# Mutating a minibinder against an AAA family ATPase

The starting design was a 73-residue minibinder whose third and fourth helices lay against a mostly helical surface of an AAA family ATPase from the Microgenomates group.

Target sequence: MIYVLFGPPGVGKTYIGGLVAKSKGWHFFDADTIYLNDDELRYLLSSGKYDQGVRDKFVNKLTLTVEYMLGKYHGKDLIIAEAFTKEKNRVEFMKYFDDQVSYIMIHASRDLALERIIARMKKENHVVDQDIFEFIWDEFETPEIPHKILRNIDKTDGEIYEEFNNLLE

Starting design: MNMTEQEVIEELKEYLEENPEPKVEDIDKILNKARESGLSIERVSLKILIQYEDEKMVYKVISIVVKFKERYL

Backbone model:
Amino acid sequence: MIYVLFGPPGVGKTYIGGLVAKSKGWHFFDADTIYLNDDELRYLLSSGKYDQGVRDKFVNKLTLTVEYMLGKYHGKDLIIAEAFTKEKNRVEFMKYFDDQVSYIMIHASRDLALERIIARMKKENHVVDQDIFEFIWDEFETPEIPHKILRNIDKTDGEIYEEFNNLLE
Amino acid sequence: MNMTEQEVIEELKEYLEENPEPKVEDIDKILNKARESGLSIERVSLKILIQYEDEKMVYKVISIVVKFKERYL
């Protein structure tokens, strides 16, 4: 099974994905890794030229990367942290994997998400590009695809893990 | 003319073993042989890539394969 933790920036996709995967012995992939290894995609995002054509290219690369991981890590479930901003890409990704995908939206308010990103970047001595943050939040389409919701607001790691397990039922 | 899946896999494997910094044009030639032989370029590529521990090289080759698909849909 492929579990996709999706949602806009700052909601905690990567943190929750890592927490759950470690506890269950599943494989975790943060799709931001694709950006870190692709200078063209990073440039297109930072320059405001990230349109649907670029999203399609990114999801194509993600799809082949996920196939690689399924082949390499036989018998393990996979957690992916990826924004999946547009419904078109959510539908196409699920169809490609023949409905082996379970979507879980990680939810937090925009204000809380921004607060979290600012705090993290301050620790790393990086400046938050709020224009990119707001752009992605504004572009994020309300999901129509079947999905579950995990609310990441005022919860401990234990509470997050228990809630995640209840969603699998 | 018609290469088998195993023949293309071995050619790609040998190329990657000899070239730790793969060139787009060289991989394109190998992928073209797969395409002209009616083989899946994804399947051929993945069968080799799952053997590699160097994720940076794997991501580079994945990027080349995706760009090849974009040119030869």
């Amino acid at each position: 099974m492929i579990y996709v933790l999706f949602g806009p920036p700052g909601v905690g996709k990567t943190y929750i994905g890592g927490l759950v995967a470690k506890s269950k012995g599943w494989h975790f992939f943060d799709a931001d890794t694709i950006y870190l290894n692709d200078d063209e995609l990073r440039y297109l995002l930072s320059s405001g030229k990230y349109d649907q054509g670029v999203r399609d290219k990114f999801v194509n690369k993600l799809t082949l990367t996920v196939e690689y991981m399924l082949g390499k890590y036989h018998g393990k479930d996979l957690i992916i942290a990826e924004a999946f901003t547009k419904e078109k890409n959510r539908v196409e990704f699920m169809k490609y994997f023949d409905d082996q995908v379970s979507y879980i939206m990680i939810h937090a308010s925009r204000d809380l998400a921004l607060e979290r990103i600012i705090a993290r970047m301050k620790k790393e001595n990086h400046v938050v590009d709020q224009d990119i943050f707001e752009f992605i939040w504004d572009e994020f389409e309300t999901p129509e695809i079947p999905h579950k919701i995990l609310r990441n607001i005022d919860k401990t790691d234990g509470e997050i893990y228990e809630e995640f397990n209840n969603l699998l039922e | 003319m018609n290469m088998t899946e195993q023949e293309v896999i071995e050619e790609l494997k040998e190329y990657l073993e000899e070239n730790p910094e793969p060139k787009v044009e060289d991989i394109d030639k190998i992928l073209n042989k797969a395409r002209e032989s009616g083989l899946s370029i994804e399947r051929v590529s993945l069968k080799i890539l799952i053997q590699y521990e160097d994720e940076k090289m794997v991501y580079k080759v994945i990027s080349i394969v995706v760009k090849f698909k974009e040119r030869y849909l």

Binder Leu46, Leu49, Ile50, Val58, Ile62 and Val65 gathered around target Leu64 and Tyr68. Binder Tyr59 reached target Thr33 and Asn37, while binder Val66 rested on target Asn60 and Lys61. All structures and binding effects here, however plausible, were computed rather than measured. Every mutation was made in the binder, on the best design so far, called the current lead.

## Leucine in place of both Val58 and Tyr59

The predicted consequence of these leucines for complex formation was a large loss. In helix 4, Val58 had touched target Tyr68, and Tyr59 target Thr33 and Asn37. The mutant could not be placed reliably on the target, and neither mutation could be blamed alone.

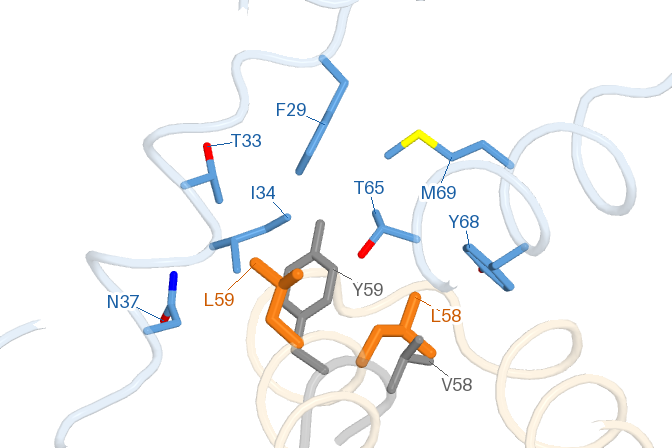
Leucine in place of Val58 and Tyr59, with old side chains gray, new ones orange, and target residues, including Thr33, Asn37 and Tyr68, blue. In every panel, a dashed line is a polar contact in that particular model; the description keeps to bonds found in a majority of the models.

## Threonine in place of Ile50

Against the current lead, the computed binding outcome for threonine was a loss. Ile50, in helix 3, had lain against target Tyr68, Gly71 and Lys72. No dependable complex emerged, perhaps because a smaller, more polar side chain covered that patch poorly.

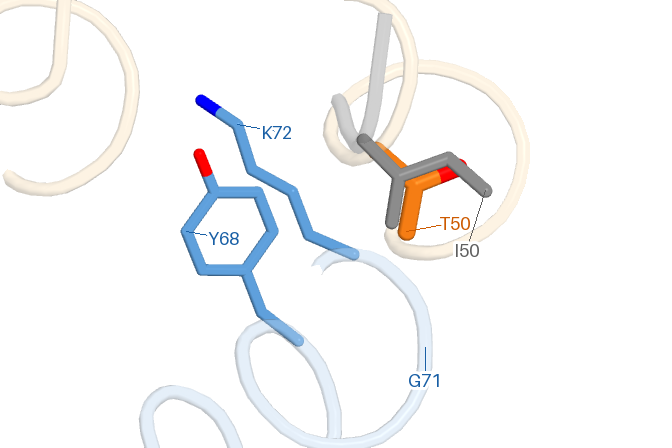
Threonine in place of Ile50, beside target Tyr68, Gly71 and Lys72.

## Aspartate in place of Tyr52

The aspartate mutant was predicted to be strongly affinity-lowering. Tyr52, in a loop, had hydrogen-bonded through its backbone to target Lys72. Aspartate has the same backbone, and the mutant's placement was uncertain, so the contacts left the loss unexplained.

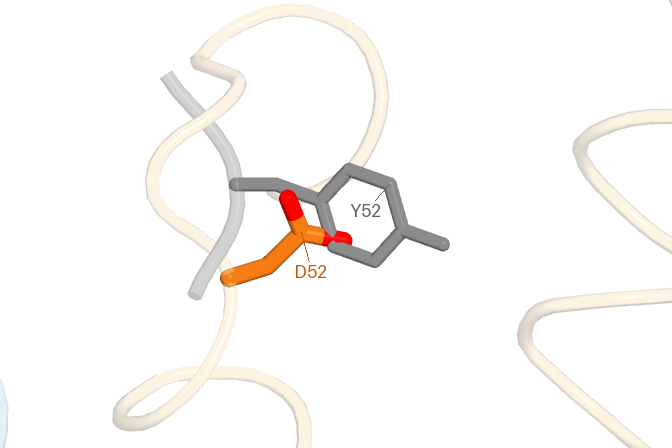
Aspartate in place of Tyr52, overlaid on the earlier pose, with no target residue close enough to draw.

## Tryptophan in place of Ile50

According to the model, tryptophan likely enhanced binding. It kept isoleucine's contacts with target Tyr68, Gly71 and Lys72, added a hydrogen bond to the backbone of Tyr68, and bonded through its own backbone to Lys72. A broad ring carrying a hydrogen-bond donor seemed to suit this patch. This mutant became the current lead.

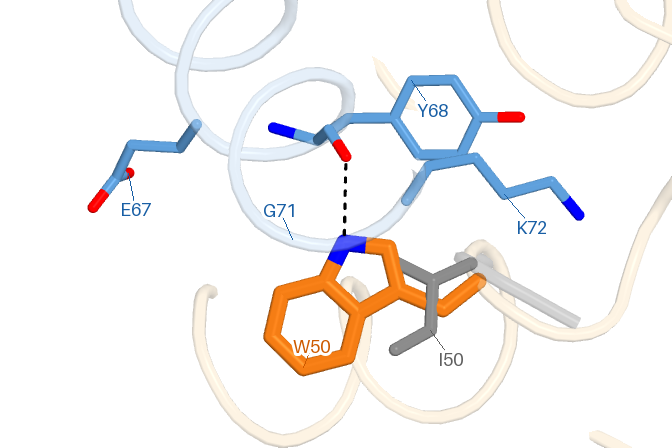
Tryptophan in place of Ile50, beside target Tyr68, Gly71 and Lys72.

## Glutamate in place of Val66

For complex formation, glutamate meant a large predicted loss. Val66, in helix 4, had nestled against target Asn60, Lys61 and Leu64, whereas the mutant found no convincing fit. Partly burying a charge probably cost more than the nearby lysine could repay.

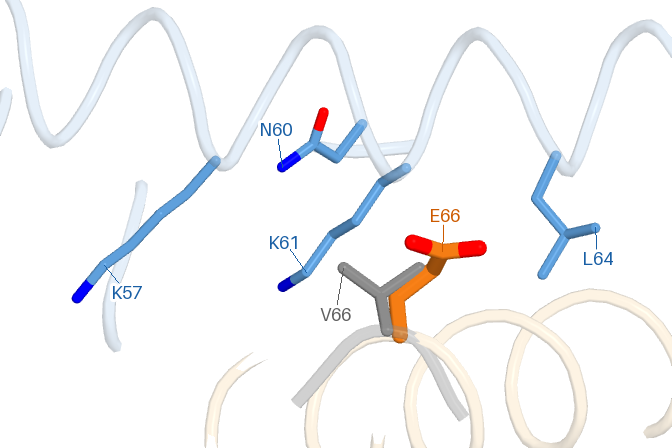
Glutamate in place of Val66, overlaid on the earlier pose near target Asn60, Lys61 and Leu64.

## Tyrosine in place of Leu49 and threonine in place of Val66

Compared with the current lead, this pair's modelled outcome was a heavy loss. Leu49 had leaned on target Tyr68, and Val66 on target Asn60, Lys61 and Leu64. The mutant's position was unresolved, and the extra bulk, the added polarity or both could have been responsible.

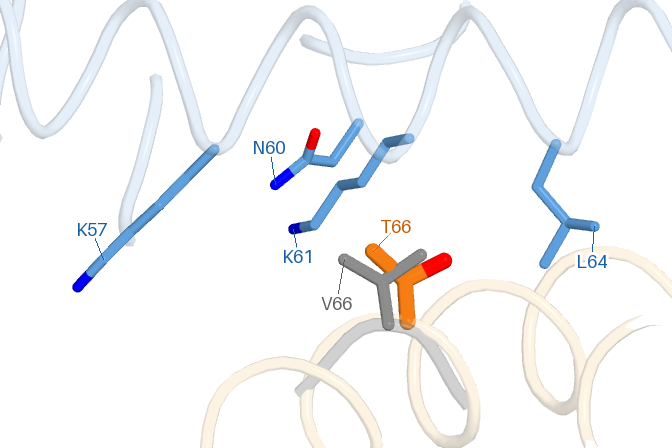
Threonine in place of Val66, overlaid on the earlier pose near target Asn60, Lys61 and Leu64.

## Glutamine in place of Val66

The prediction classed the glutamine mutant as sharply affinity-lowering. No trustworthy arrangement replaced valine's packing against target Asn60, Lys61 and Leu64. Since glutamine is neutral, length or polarity appeared to be a problem here even without glutamate's charge.

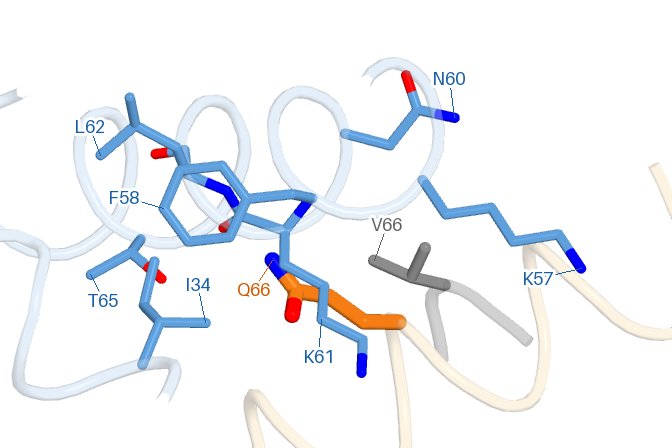
Glutamine in place of Val66, overlaid on the earlier pose near target Lys57, Asn60 and Lys61.

## Tryptophan in place of Glu42 and alanine in place of Val66

By the model's account, this pair likely diminished binding. Trp42, in helix 3, kept glutamate's contact with target Leu64 and hydrogen-bonded to target Glu67. Ala66 still met target Lys61 but no longer Asn60 or Leu64. The lost packing may have outweighed the gains, though neither mutation was tested alone.

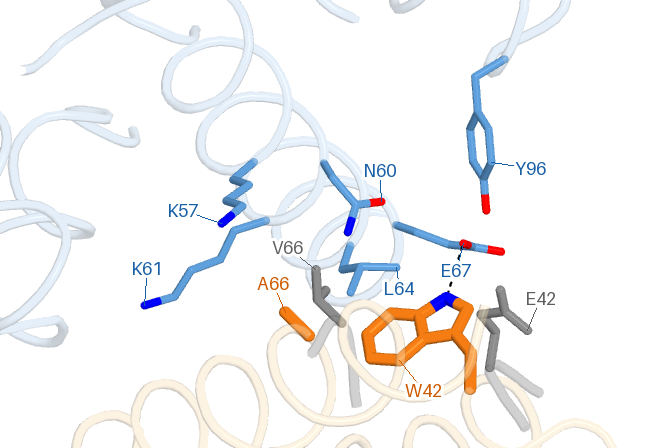
Tryptophan in place of Glu42 and alanine in place of Val66, near target Lys61, Leu64 and Glu67.

## Threonine in place of Glu42 and phenylalanine in place of Tyr59

The computed effect of this pair on complex formation was a gain. Thr42 only grazed target Leu64, where glutamate had packed. Phe59 kept the contacts tyrosine had made in the current lead with target Phe29, Thr33 and Thr65, and traded Asn37 for Met69, plausibly a comfortable setting for a ring without a hydroxyl.

Elsewhere, binder Glu55 and Glu70 gained hydrogen bonds to target Tyr73 and Asn60, respectively, and binder Lys67 no longer sat near the like charge of target Lys61. Credit could not be divided, and both mutations were carried forward.

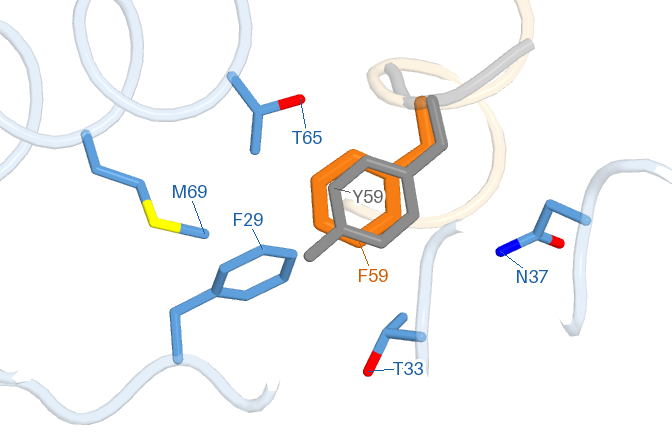
Phenylalanine in place of Tyr59, among target Phe29, Thr33, Thr65 and Met69.

## Glutamate in place of Pro20 and asparagine in place of Lys29

Set against the current lead, the predicted outcome was a wash. Neither position, in a loop and helix 2 respectively, held steady contact with the target before or after. Binder Lys67 again approached target Lys61, and the pair was not kept.

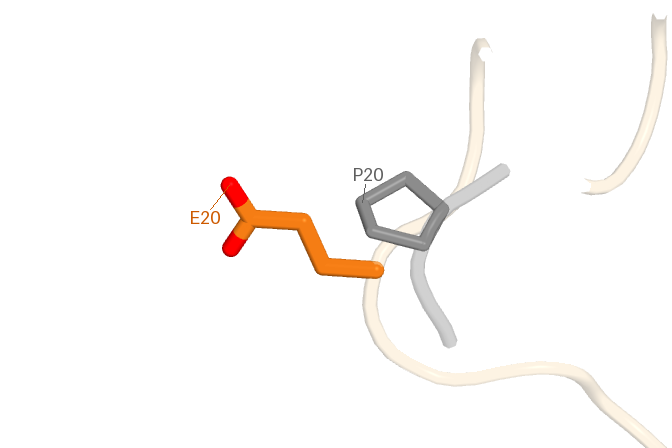
Glutamate in place of Pro20, with no target residue close enough to draw.

## Valine in place of Tyr52

The valine mutant was modelled as affinity-enhancing. Tyrosine's backbone bond to target Lys72 disappeared, and valine made no lasting contact. Also lost were binder Trp50's backbone bond and binder Glu53's salt bridge to that lysine, along with binder Glu55's bond to target Tyr73. The contacts did not explain the gain, but this mutant became the current lead.

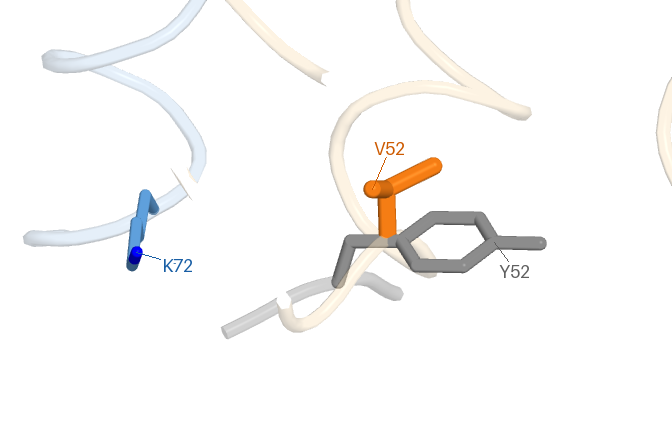
Valine in place of Tyr52, near target Lys72.

## Histidine in place of Glu55

The model suggested that histidine likely weakened binding. Glu55, in helix 4, had no steady target partner in the current lead, and histidine merely brushed target Tyr68 and Tyr73. Binder Glu70 lost its bond to target Asn60, though the cause of the decline remained unclear.

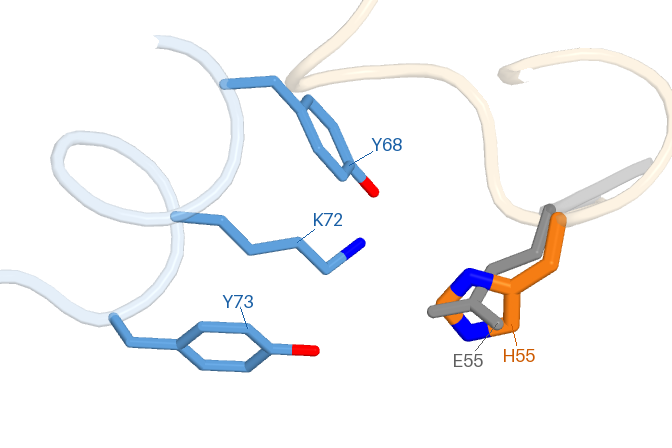
Histidine in place of Glu55, near target Tyr68, Lys72 and Tyr73.

## Tyrosine in place of Val58

Tyrosine's expected consequence for complex formation was a large loss. Val58 had sat against target Tyr68, and the mutant had no well-defined binding position. The ring was probably too bulky for the space valine filled.

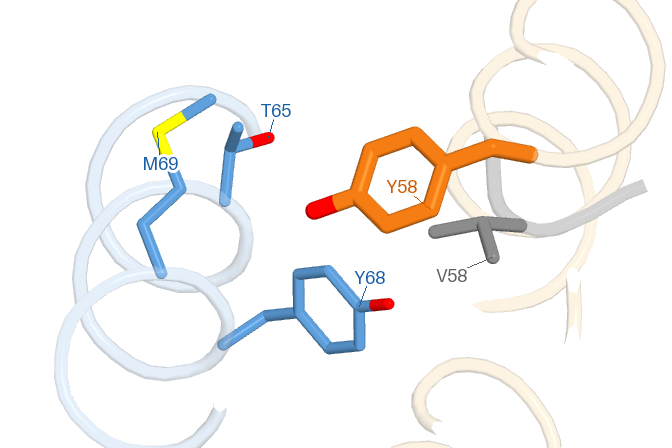
Tyrosine in place of Val58, beside target Thr65, Tyr68 and Met69.

## Glutamine in place of Trp50

Relative to the current lead, glutamine's computed outcome was a steep loss. It retained only the contact with target Gly71, giving up packing against Tyr68 and Lys72 and the bond to Tyr68's backbone. Glutamine can also donate hydrogen bonds, so tryptophan's broad surface seemed to matter.

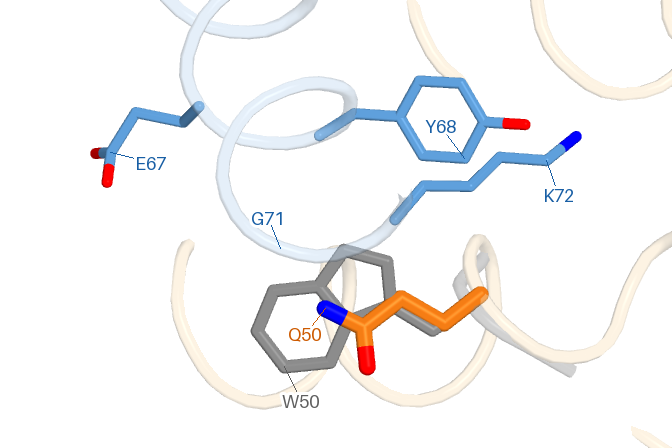
Glutamine in place of Trp50, beside target Tyr68, Gly71 and Lys72.

## Phenylalanine in place of Leu46

The phenylalanine mutant was computed to be strongly affinity-lowering. From helix 3, both side chains met target Leu64, Glu67 and Tyr68. However, binder Ile62 shifted from target Thr65 to Tyr68, and binder Glu70 lost its bond to target Asn60, hinting that the ring disturbed the surrounding fit.

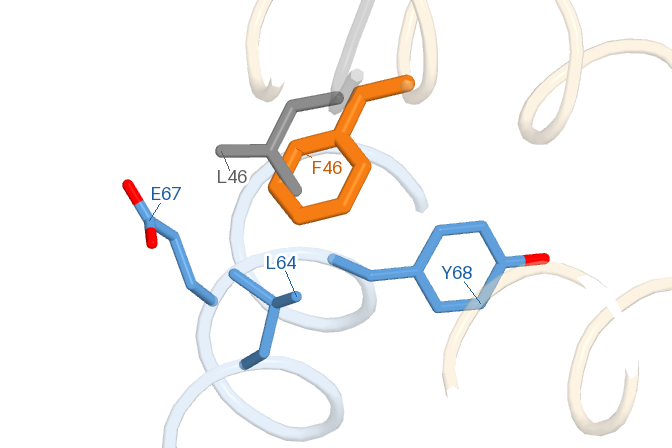
Phenylalanine in place of Leu46, against target Leu64, Glu67 and Tyr68.

## Aspartate in place of Glu70

Going by the model, aspartate likely had no effect on binding. The shorter side chain, in helix 4, gave up the hydrogen bond to target Asn60 and only skimmed that residue and target Lys57. The bond therefore seemed dispensable, and the current lead stood.

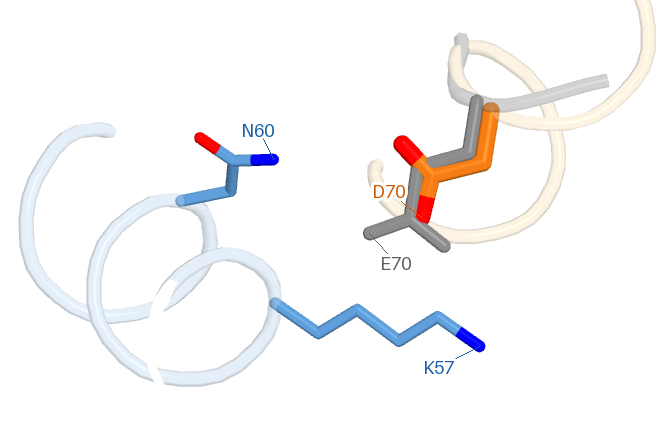
Aspartate in place of Glu70, near target Lys57 and Asn60.

## Asparagine in place of Leu46

Asparagine brought a large predicted loss in complex formation. Leucine had covered target Leu64, Glu67 and Tyr68, while the mutant yielded no reliable complex. A polar amide was presumably a poor match for this largely nonpolar patch.

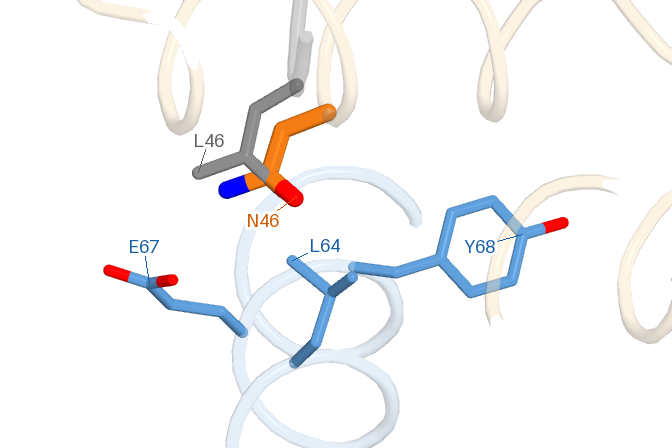
Asparagine in place of Leu46, near target Leu64, Glu67 and Tyr68.

## Glutamate in place of Trp50 and glutamine in place of Ser63

With the current lead as reference, the modelled outcome was a severe loss. Glu50 scarcely reached target Tyr68 and Gly71, where tryptophan had packed. In helix 4, Gln63 exchanged serine's hydrogen bond to target Lys61 for contact with target Asp38. Removing tryptophan had been costly before, but these two effects could not be separated.

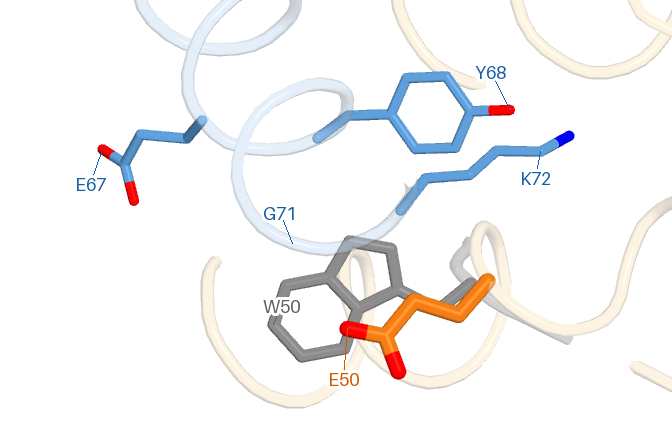
Glutamate in place of Trp50, near target Tyr68, Gly71 and Lys72.

## The final design and what the target favored

The best design carried threonine in place of Glu42, tryptophan in place of Ile50, valine in place of Tyr52 and phenylalanine in place of Tyr59. Its predicted binding was far better than the starting design's, with a confidently modelled interface.

Final design: MNMTEQEVIEELKEYLEENPEPKVEDIDKILNKARESGLSITRVSLKILWQVEDEKMVFKVISIVVKFKERYL

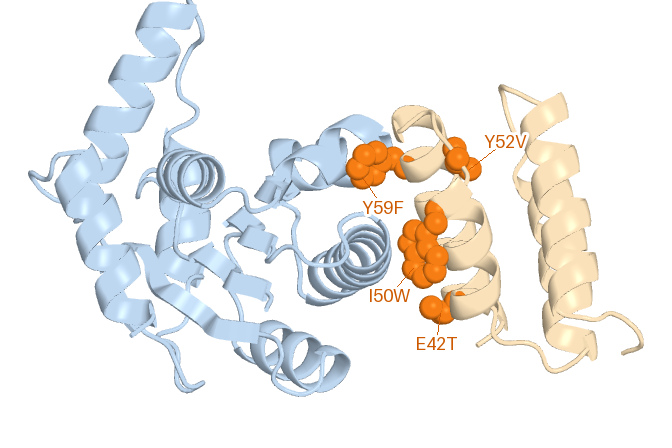
The whole final complex, with the target pale blue, the binder pale orange and side chains differing from the start as orange spheres.

The predictions favored a closely fitted nonpolar face around target Leu64 and Tyr68, built from binder Leu46, Leu49, Val58, Ile62, Val65 and Val66. They preferred tryptophan at binder position 50, covering target Tyr68, Gly71 and Lys72 and bonding to the target backbone. Phenylalanine at binder position 59, near target Phe29 and Thr33, was favored together with Thr42. The binder's loop did better with valine at 52, for unclear reasons, while position 70 accepted either acidic residue.

In the binder, the predictions argued against aromatic bulk at 46 and 58, polar or charged replacements at 46, 50 and 66, aspartate at 52 and histidine at 55. Overall, they appeared to reward nonpolar side chains of matching size more than hydrogen bonds at the rim.